How does an antibody grip a surface that is both greasy and acidic? This largely helical site on an acyl carrier protein from Caulobacterales mixes leucine, isoleucine and phenylalanine side chains with carboxylates, which are costly to pull out of water.

Target: MAQMIPSDDELFDVISKEALIDRATLTREANLEDLGIASLDVISVLFEVEERYGIVVEAEELSDCKTLGELMDKLKDRAQAAASV

Starting antibody Fv: VH: QVQLVQSGAEVKKPGSSVKVSCKASGGDLSRHLVGWVRQAPGQGLEWVGSVIPMYNAINYARKFQGRVTITADKSSNIAYMELTSLRFEDTAVYYCARDLGFARRNRSRRSSLKEAVWGQGTTVTVSS VL: QSALTQPPSASGSPGQSVTISCTGTYNDVEYFDFVSWYQQHAGKVPKLMIFEVNKRASGVPDRFSGSKSGNTASLTVSGLQAEDEADYYCSSVDTIGIYIVFGGGTKLTVL

The predicted pose of the binder on its target:
Amino acid sequence: MAQMIPSDDELFDVISKEALIDRATLTREANLEDLGIASLDVISVLFEVEERYGIVVEAEELSDCKTLGELMDKLKDRAQAAASV
Amino acid sequence: QVQLVQSGAEVKKPGSSVKVSCKASGGDLSRHLVGWVRQAPGQGLEWVGSVIPMYNAINYARKFQGRVTITADKSSNIAYMELTSLRFEDTAVYYCARDLGFARRNRSRRSSLKEAVWGQGTTVTVSS
Amino acid sequence: QSALTQPPSASGSPGQSVTISCTGTYNDVEYFDFVSWYQQHAGKVPKLMIFEVNKRASGVPDRFSGSKSGNTASLTVSGLQAEDEADYYCSSVDTIGIYIVFGGGTKLTVL
């Protein structure tokens, strides 16, 4: 299936839709705790990332993220690794 | 029609461990929340923990942290719950359930919660 | 820390309506729309009746309905029948969004 690397805009869209957060408040510097992203929202993002980009990311891989940018970079890194196969 | 079949009843001594299996047929576990719930005699339902196998997303109730291990074998479609350092009060029926309590806020892509499926239960008796 | 409080018992006569409450310690009911209700007859496995606050599971008659107001969810059983006699449990997800919480259960007696 498609092995695409998501852009920041695409990931903001996914996070906004899955966590029901106003897209306008999403920046790479945003603190995940301040955004109000619950753990189930992270899991929902992982479902959507698999559906859109064909990658499976385990929840533990994201456990040490503090900012939205850190979370997004881990997702992009996994997409890059999958694409180089 | 998903069916969950659990391993048989166990009698254990205090201080030992028990591992209960939950095998799905007619459906898949890998992208579903598989929950473990126990019920002591005459008592209510108590969540023990859960896993979403594909994402290795594992959570344990605070009460069981350190004594429970929940795993899943995606290829065999089996989930496991192991409880260690057994006590008399761990005597209960242990259930697995698929799609227990998981929901996505984006309802256009939500799981099939309306079809939550329970295993038949595994009686674990802790006695000396 | 999260807890869901239910009355330990409820009762009604055939044909009447009974409402069972489920109140969260924190905003566990108010914050999400993830309240479920389970019916358990003696010696049987639990059966999902209501999910997402007010949606009926497959095959559940429309005399079972759910709602919430603030941090209290309610299960209403109208037109009570003898077979409705069972234990009823609410469940929700805590405000962290990963811990599943059950209420203590309500024994419904049909008089």

Numbering is sequential along each chain. Antibody residues are marked HC (heavy chain) or LC (light chain), and unmarked residues are the target's. Every structure and change in binding here comes from a computational model, with nothing measured.

Initially, HC Ile52, HC Met54 and HC Tyr55 together cover Ile43, Leu46, Phe47 and Val56, while heavy-chain arginines pair with Glu18, Asp41, Glu48, Glu50 and Glu51. The light chain meets Ser39 and Leu40. Each mutant is compared with the baseline, the best design so far.

## Mutant 1

What does HC Y55F do alongside LC T95I/G97L?

Result: Predicted affinity rises, and all three substitutions enter the baseline. HC Phe55 gives up the tyrosine's hydrogen bond to Glu50 but still lies against Leu46, Phe47 and Val56 and bonds to the Ala59 backbone. Unlike the threonine, LC Ile95 packs against Ala38 and Leu40 and makes a backbone hydrogen bond with Leu40. LC Leu97 has no lasting contact. Added nonpolar burial may explain the gain, though no substitution is tested alone.

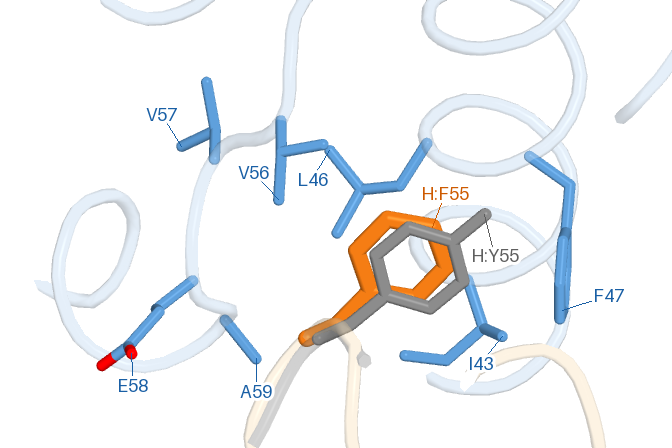
HC Y55F near Leu46, Phe47, Val56 and Ala59, with the old side chain gray, the new one orange and target residues blue. These views use one predicted model apiece and draw its polar contacts as dashes; the text counts only contacts that most of the models share.

## Mutant 2

How does HC R109Y with LC I95V fare?

Result: The pair is predicted to be harmless, and the baseline stays. HC Tyr109 loses the salt bridges to Glu48 and Glu51. LC Val95 leaves Ala38 but keeps its packing and backbone bond with Leu40, suggesting that a smaller branched side chain can serve.

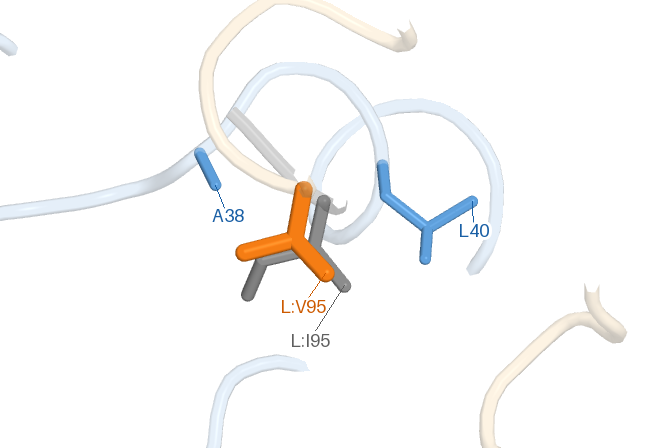
LC I95V beside Ala38 and Leu40.

## Mutant 3

What happens when two alanines grow, in HC A57H/A103T?

Result: Predicted affinity falls sharply. HC His57 presses against Ile43 and Ala59, which alanine only grazed, and HC Thr103 still just brushes Leu40. HC Phe102 loses its contact with Phe47, so the added bulk may disturb neighbouring packing.

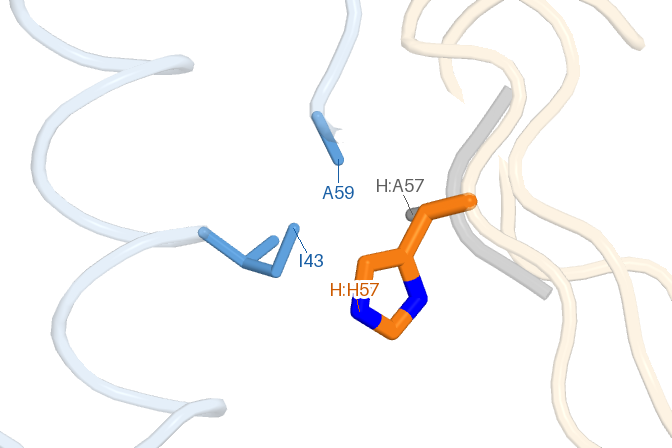
HC A57H beside Ile43 and Ala59.

## Mutant 4

What follows from HC A57P/F102Q?

Result: This is predicted to destabilize the complex greatly, and no reliable pose emerges. HC Phe102 had covered Leu40, Ile43 and Phe47, a patch that probably suits polar glutamine poorly. Proline may also strain CDR-H2.

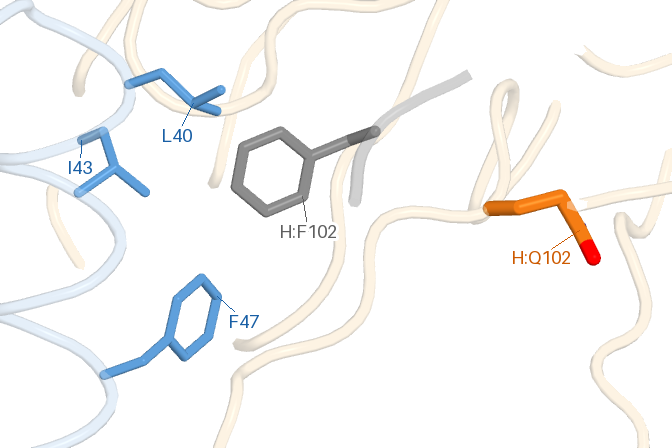
HC F102Q laid onto the earlier pose, near Leu40, Ile43 and Phe47.

## Mutant 5

Where does HC M54I/R107E with LC A57P lead?

Result: Predicted affinity is about level, so the baseline stands. HC Ile54 touches Glu50 and Val56 as methionine did, and the other two positions make no steady contact before or after. HC Arg104 loses its bridge to Glu51.

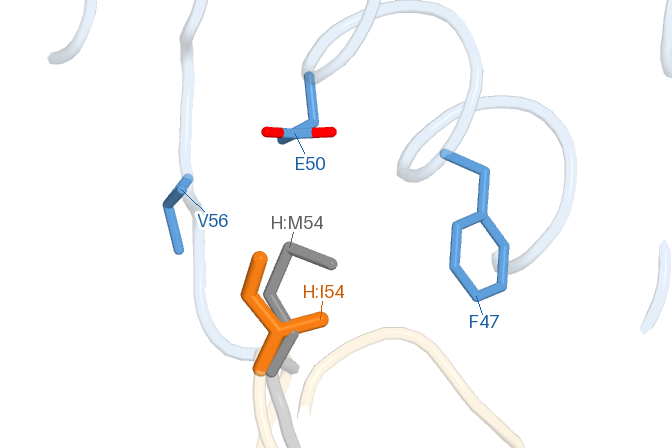
HC M54I near Phe47, Glu50 and Val56.

## Mutant 6

What is the effect of HC I52L/R105E with LC I98Y?

Result: The combination is predicted to be very harmful, and the antibody cannot be placed with confidence. In the baseline, HC Ile52 meets Phe47, HC Arg105 pairs with Asp41, and LC Ile98 rests on Ser39 and Leu40. Glutamate could repel Asp41, but either change of shape could also contribute.

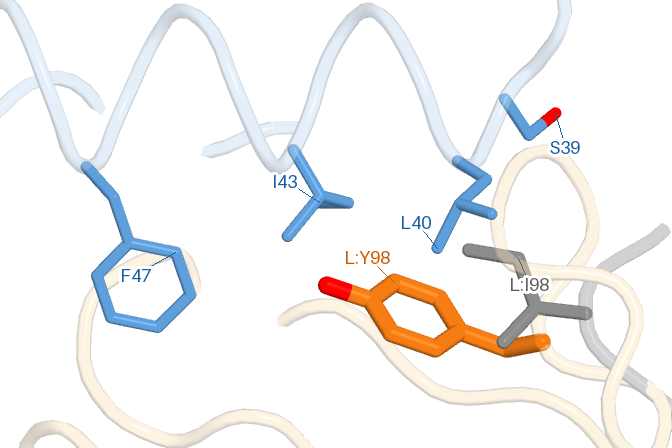
LC I98Y laid onto the earlier pose, near Ser39, Leu40, Ile43 and Phe47.

## Mutant 7

What do two serines bring, in HC R31S/A103S?

Result: Predicted affinity falls. HC Ser31 loses the salt bridge to Glu50, and HC Ser103 loses a faint touch on Leu40. Bridges from CDR-H3 to Glu48 and Glu51 also drop away, so poorer charge pairing is a plausible cause.

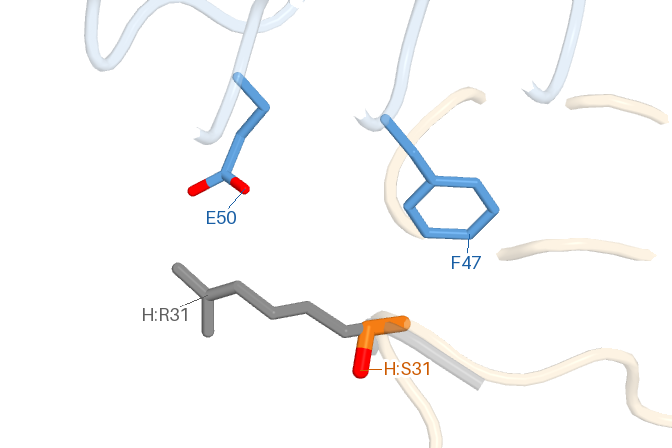
HC R31S beside Phe47 and Glu50.

## Mutant 8

How does the complex respond to HC F55Y/N106G with LC I96R?

Result: Predicted affinity drops steeply, with no dependable pose to explain it. Glycine removes the HC Asn106 side chain from beside Glu18, its hydrogen-bond partner, and may loosen the loop. LC Arg96 brings bulk and charge to a position next to Ser39.

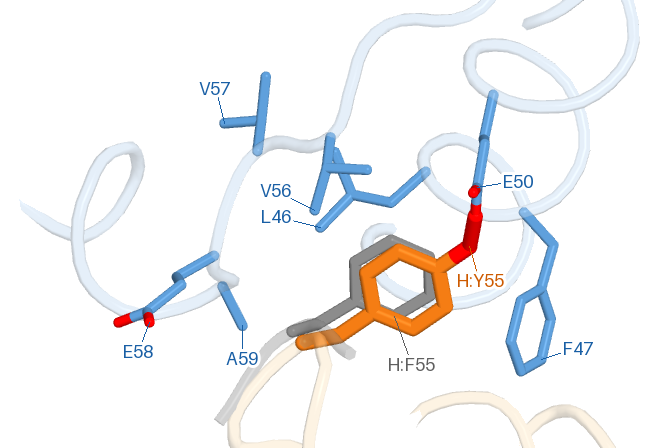
HC F55Y near Leu46, Phe47, Glu50 and Val56.

## Mutant 9

What about HC M54S/F55Y/D99N?

Result: These substitutions are predicted to destabilize the complex. HC Tyr55 regains the hydrogen bond to Glu50, but HC Ser54 gives up methionine's packing against Glu50 and Val56, which may be the cost. HC position 99 has no steady contact in either form.

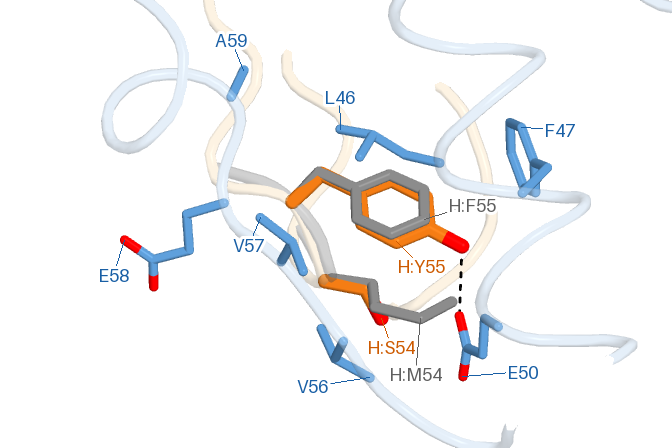
HC M54S/F55Y near Phe47, Glu50, Val56 and Glu58.

## Mutant 10

What comes of HC I52A with LC I95R?

Result: A large fall in affinity is predicted, and the pose shifts. HC Ala52 meets Ile43 instead of Phe47. LC Arg95 leaves Ala38 and Leu40 to bond with the backbone of Ala19 and Leu20, while CDR-H3 loses polar contacts with Glu18. The new bonds apparently cannot repay these losses.

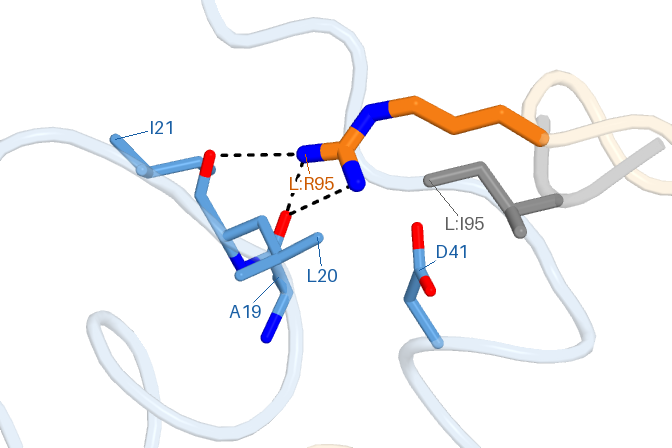
LC I95R near Ala19, Leu20 and Asp41, with the old binder laid onto the new pose.

## Mutant 11

How do the aliphatic residues of HC F55V/A103L perform?

Result: They are predicted to be strongly harmful. HC Val55 keeps Leu46, Phe47 and the Ala59 bond but trades Val56 for Ile43, while HC Leu103 only skims Leu40. HC Phe102 comes away from Ile43 and Phe47, suggesting that shape matters as well as greasiness.

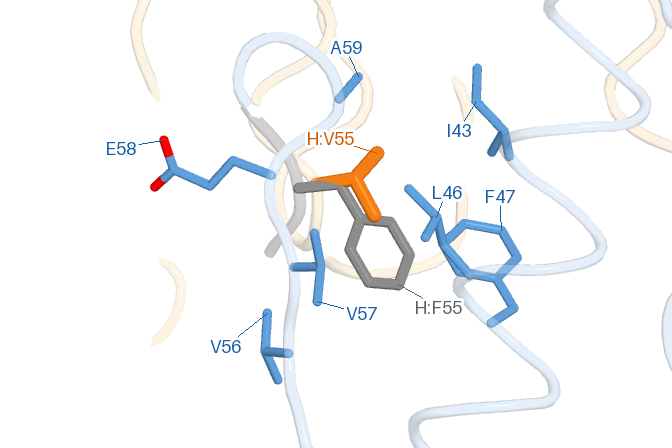
HC F55V near Ile43, Leu46, Phe47 and Val56.

## Mutant 12

What does HC M54I/R104F do?

Result: It is predicted to stabilize the complex and becomes the baseline. HC Arg104 had bridged Glu18, Glu48 and Glu51, whereas HC Phe104 lies across Leu40, Ile43, Ser44 and Phe47. HC Arg109 picks up Glu18, and HC Ile54 keeps methionine's contacts. Since HC M54I also appears in the neutral mutant 5, burial of the new ring is the likelier cause, though it is not isolated.

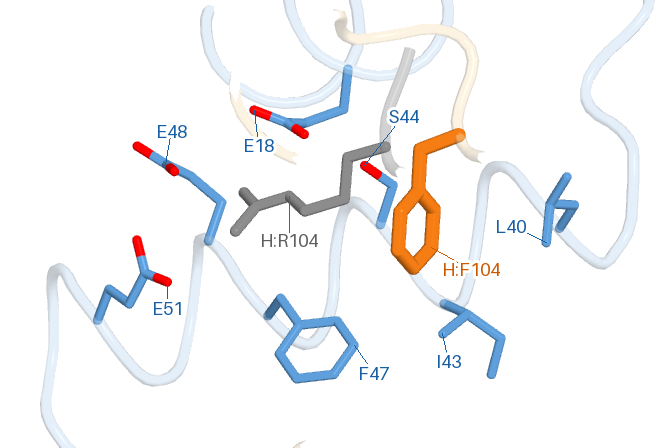
HC R104F among Glu18, Leu40, Ile43, Ser44, Phe47, Glu48 and Glu51.

## Mutant 13

What changes with HC R105M and LC I96L?

Result: Predicted affinity hardly moves, and neither is kept. HC Met105 exchanges Leu20 and the Asp41 bridge for Phe47 and a backbone hydrogen bond to Ser44. LC Leu96 adds contact with Ala38. HC Phe104 loses much of its packing, so gains and losses may cancel.

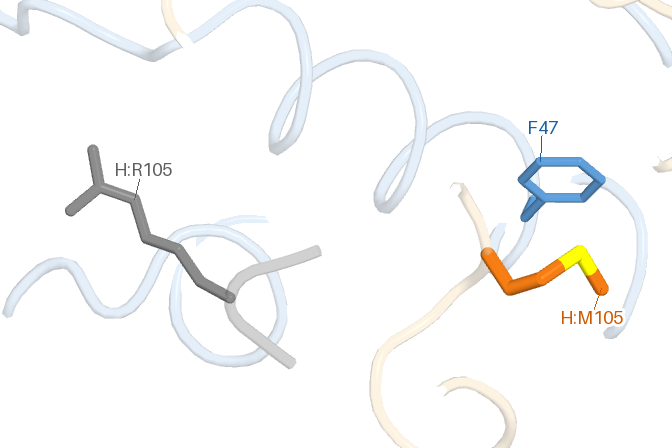
HC R105M beside Phe47, with the old binder laid onto the new pose.

## Mutant 14

How does LC F32G/F34Y/I98M compare?

Result: The set is predicted to be harmless but is not adopted. LC Met98 covers Ser39 and Leu40 as isoleucine did, and LC Tyr34 reaches Leu40 while HC Phe102 leaves it. LC position 32 has no lasting contact either way.

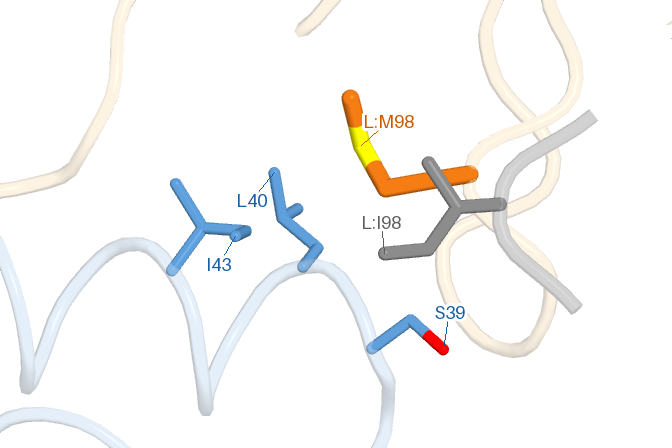
LC I98M near Ser39, Leu40 and Ile43.

## Mutant 15

What happens with HC F55Y and LC I95D?

Result: Predicted affinity falls a long way. HC Tyr55 bonds to Glu50 again, but LC Asp95 loses isoleucine's hold on Ala38 and Leu40. A carboxylate probably fits badly at this nonpolar spot on an acidic protein, although the tyrosine may share the blame.

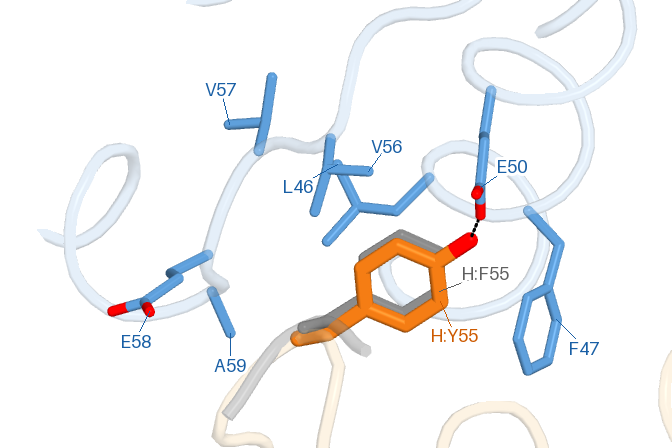
HC F55Y beside Leu46, Phe47, Glu50 and Ala59.

## Mutant 16

What is the outcome of HC R107E with LC I96N?

Result: The pair is predicted to be helpful and joins the baseline. HC position 107 still has no steady target contact, and LC Asn96 keeps the backbone hydrogen bond to Ser39. The contacts do not explain the gain.

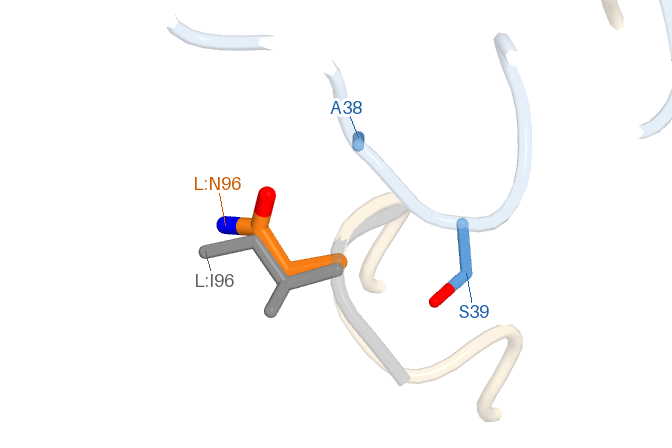
LC I96N beside Ala38 and Ser39.

## Mutant 17

Where does HC F55Y/F104R with LC N96R take the design?

Result: It is predicted to destabilize the complex severely, leaving the pose uncertain. The ring that covered Leu40, Ile43 and Phe47 from HC position 104 is gone. Earlier baselines tolerate arginine there, however, so HC Tyr55 with LC Arg96, a pairing shared with mutant 8, is also suspect.

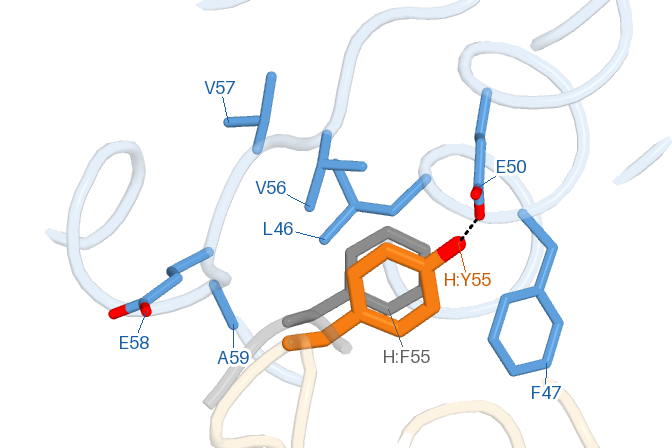
HC F55Y near Leu46, Phe47, Glu50 and Val56.

## Mutant 18

What does HC A103D/N106S bring?

Result: Predicted affinity falls. HC Ser106 loses the hydrogen bond to Glu18, HC Asp103 no longer brushes Leu40, and HC Arg105 leaves Leu20 and Asp41. The shorter side chain or the added negative charge may unsettle the loop.

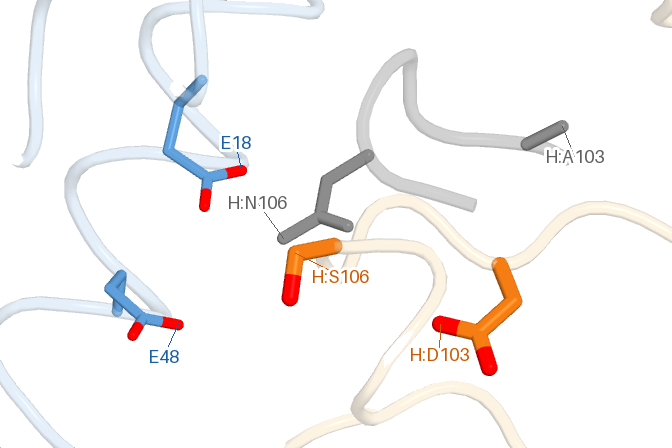
HC A103D/N106S with Glu18 and Glu48, the old binder laid onto the new pose.

## What the target asks of a binder

The best design is mutant 16, which carries HC M54I/Y55F/R104F/R107E and LC T95I/I96N/G97L. Its predicted affinity is far above that of the start, and its interface is modelled with confidence.

Final antibody Fv: VH: QVQLVQSGAEVKKPGSSVKVSCKASGGDLSRHLVGWVRQAPGQGLEWVGSVIPIFNAINYARKFQGRVTITADKSSNIAYMELTSLRFEDTAVYYCARDLGFAFRNESRRSSLKEAVWGQGTTVTVSS VL: QSALTQPPSASGSPGQSVTISCTGTYNDVEYFDFVSWYQQHAGKVPKLMIFEVNKRASGVPDRFSGSKSGNTASLTVSGLQAEDEADYYCSSVDINLIYIVFGGGTKLTVL

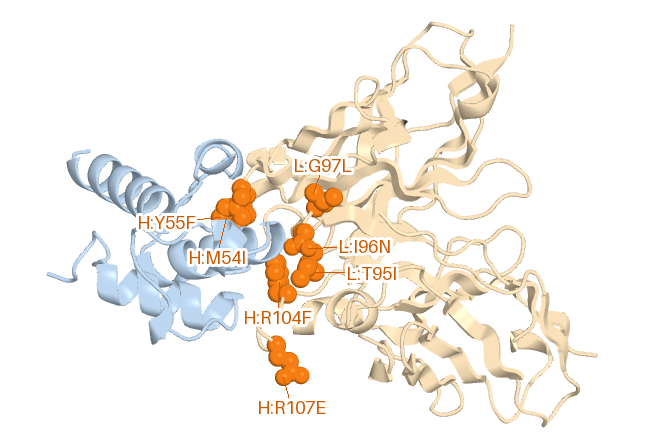
The final complex, with the target pale blue, the binder pale orange and side chains that differ from the start as orange spheres.

The predictions favor a closely fitted nonpolar core. HC Phe104 covers Leu40, Ile43 and Phe47, with HC Phe102 also on Leu40. HC Phe55 and the aliphatic HC Ile52 and HC Ile54 extend that cover around Phe47 to Leu46 and Val56. LC position 95 suits a branched nonpolar residue with its backbone bonded to Leu40, and LC position 98 accepts isoleucine or methionine.

Around the core, they favor partners for the acids: HC Arg31 for Glu50, HC Arg105 for Asp41, HC Asn106 for Glu18, and HC Arg109 for Glu18, Glu48 and Glu51. Some salt bridges appear expendable, particularly when packing replaces them.

Because substitutions come in groups, the warnings are inferences. The predictions disfavor mutants with charge at LC position 95, arginine at LC position 96, glutamate facing Asp41, replacements for HC Ala57 or HC Ala103, or small or polar residues in place of the heavy chain's nonpolar core.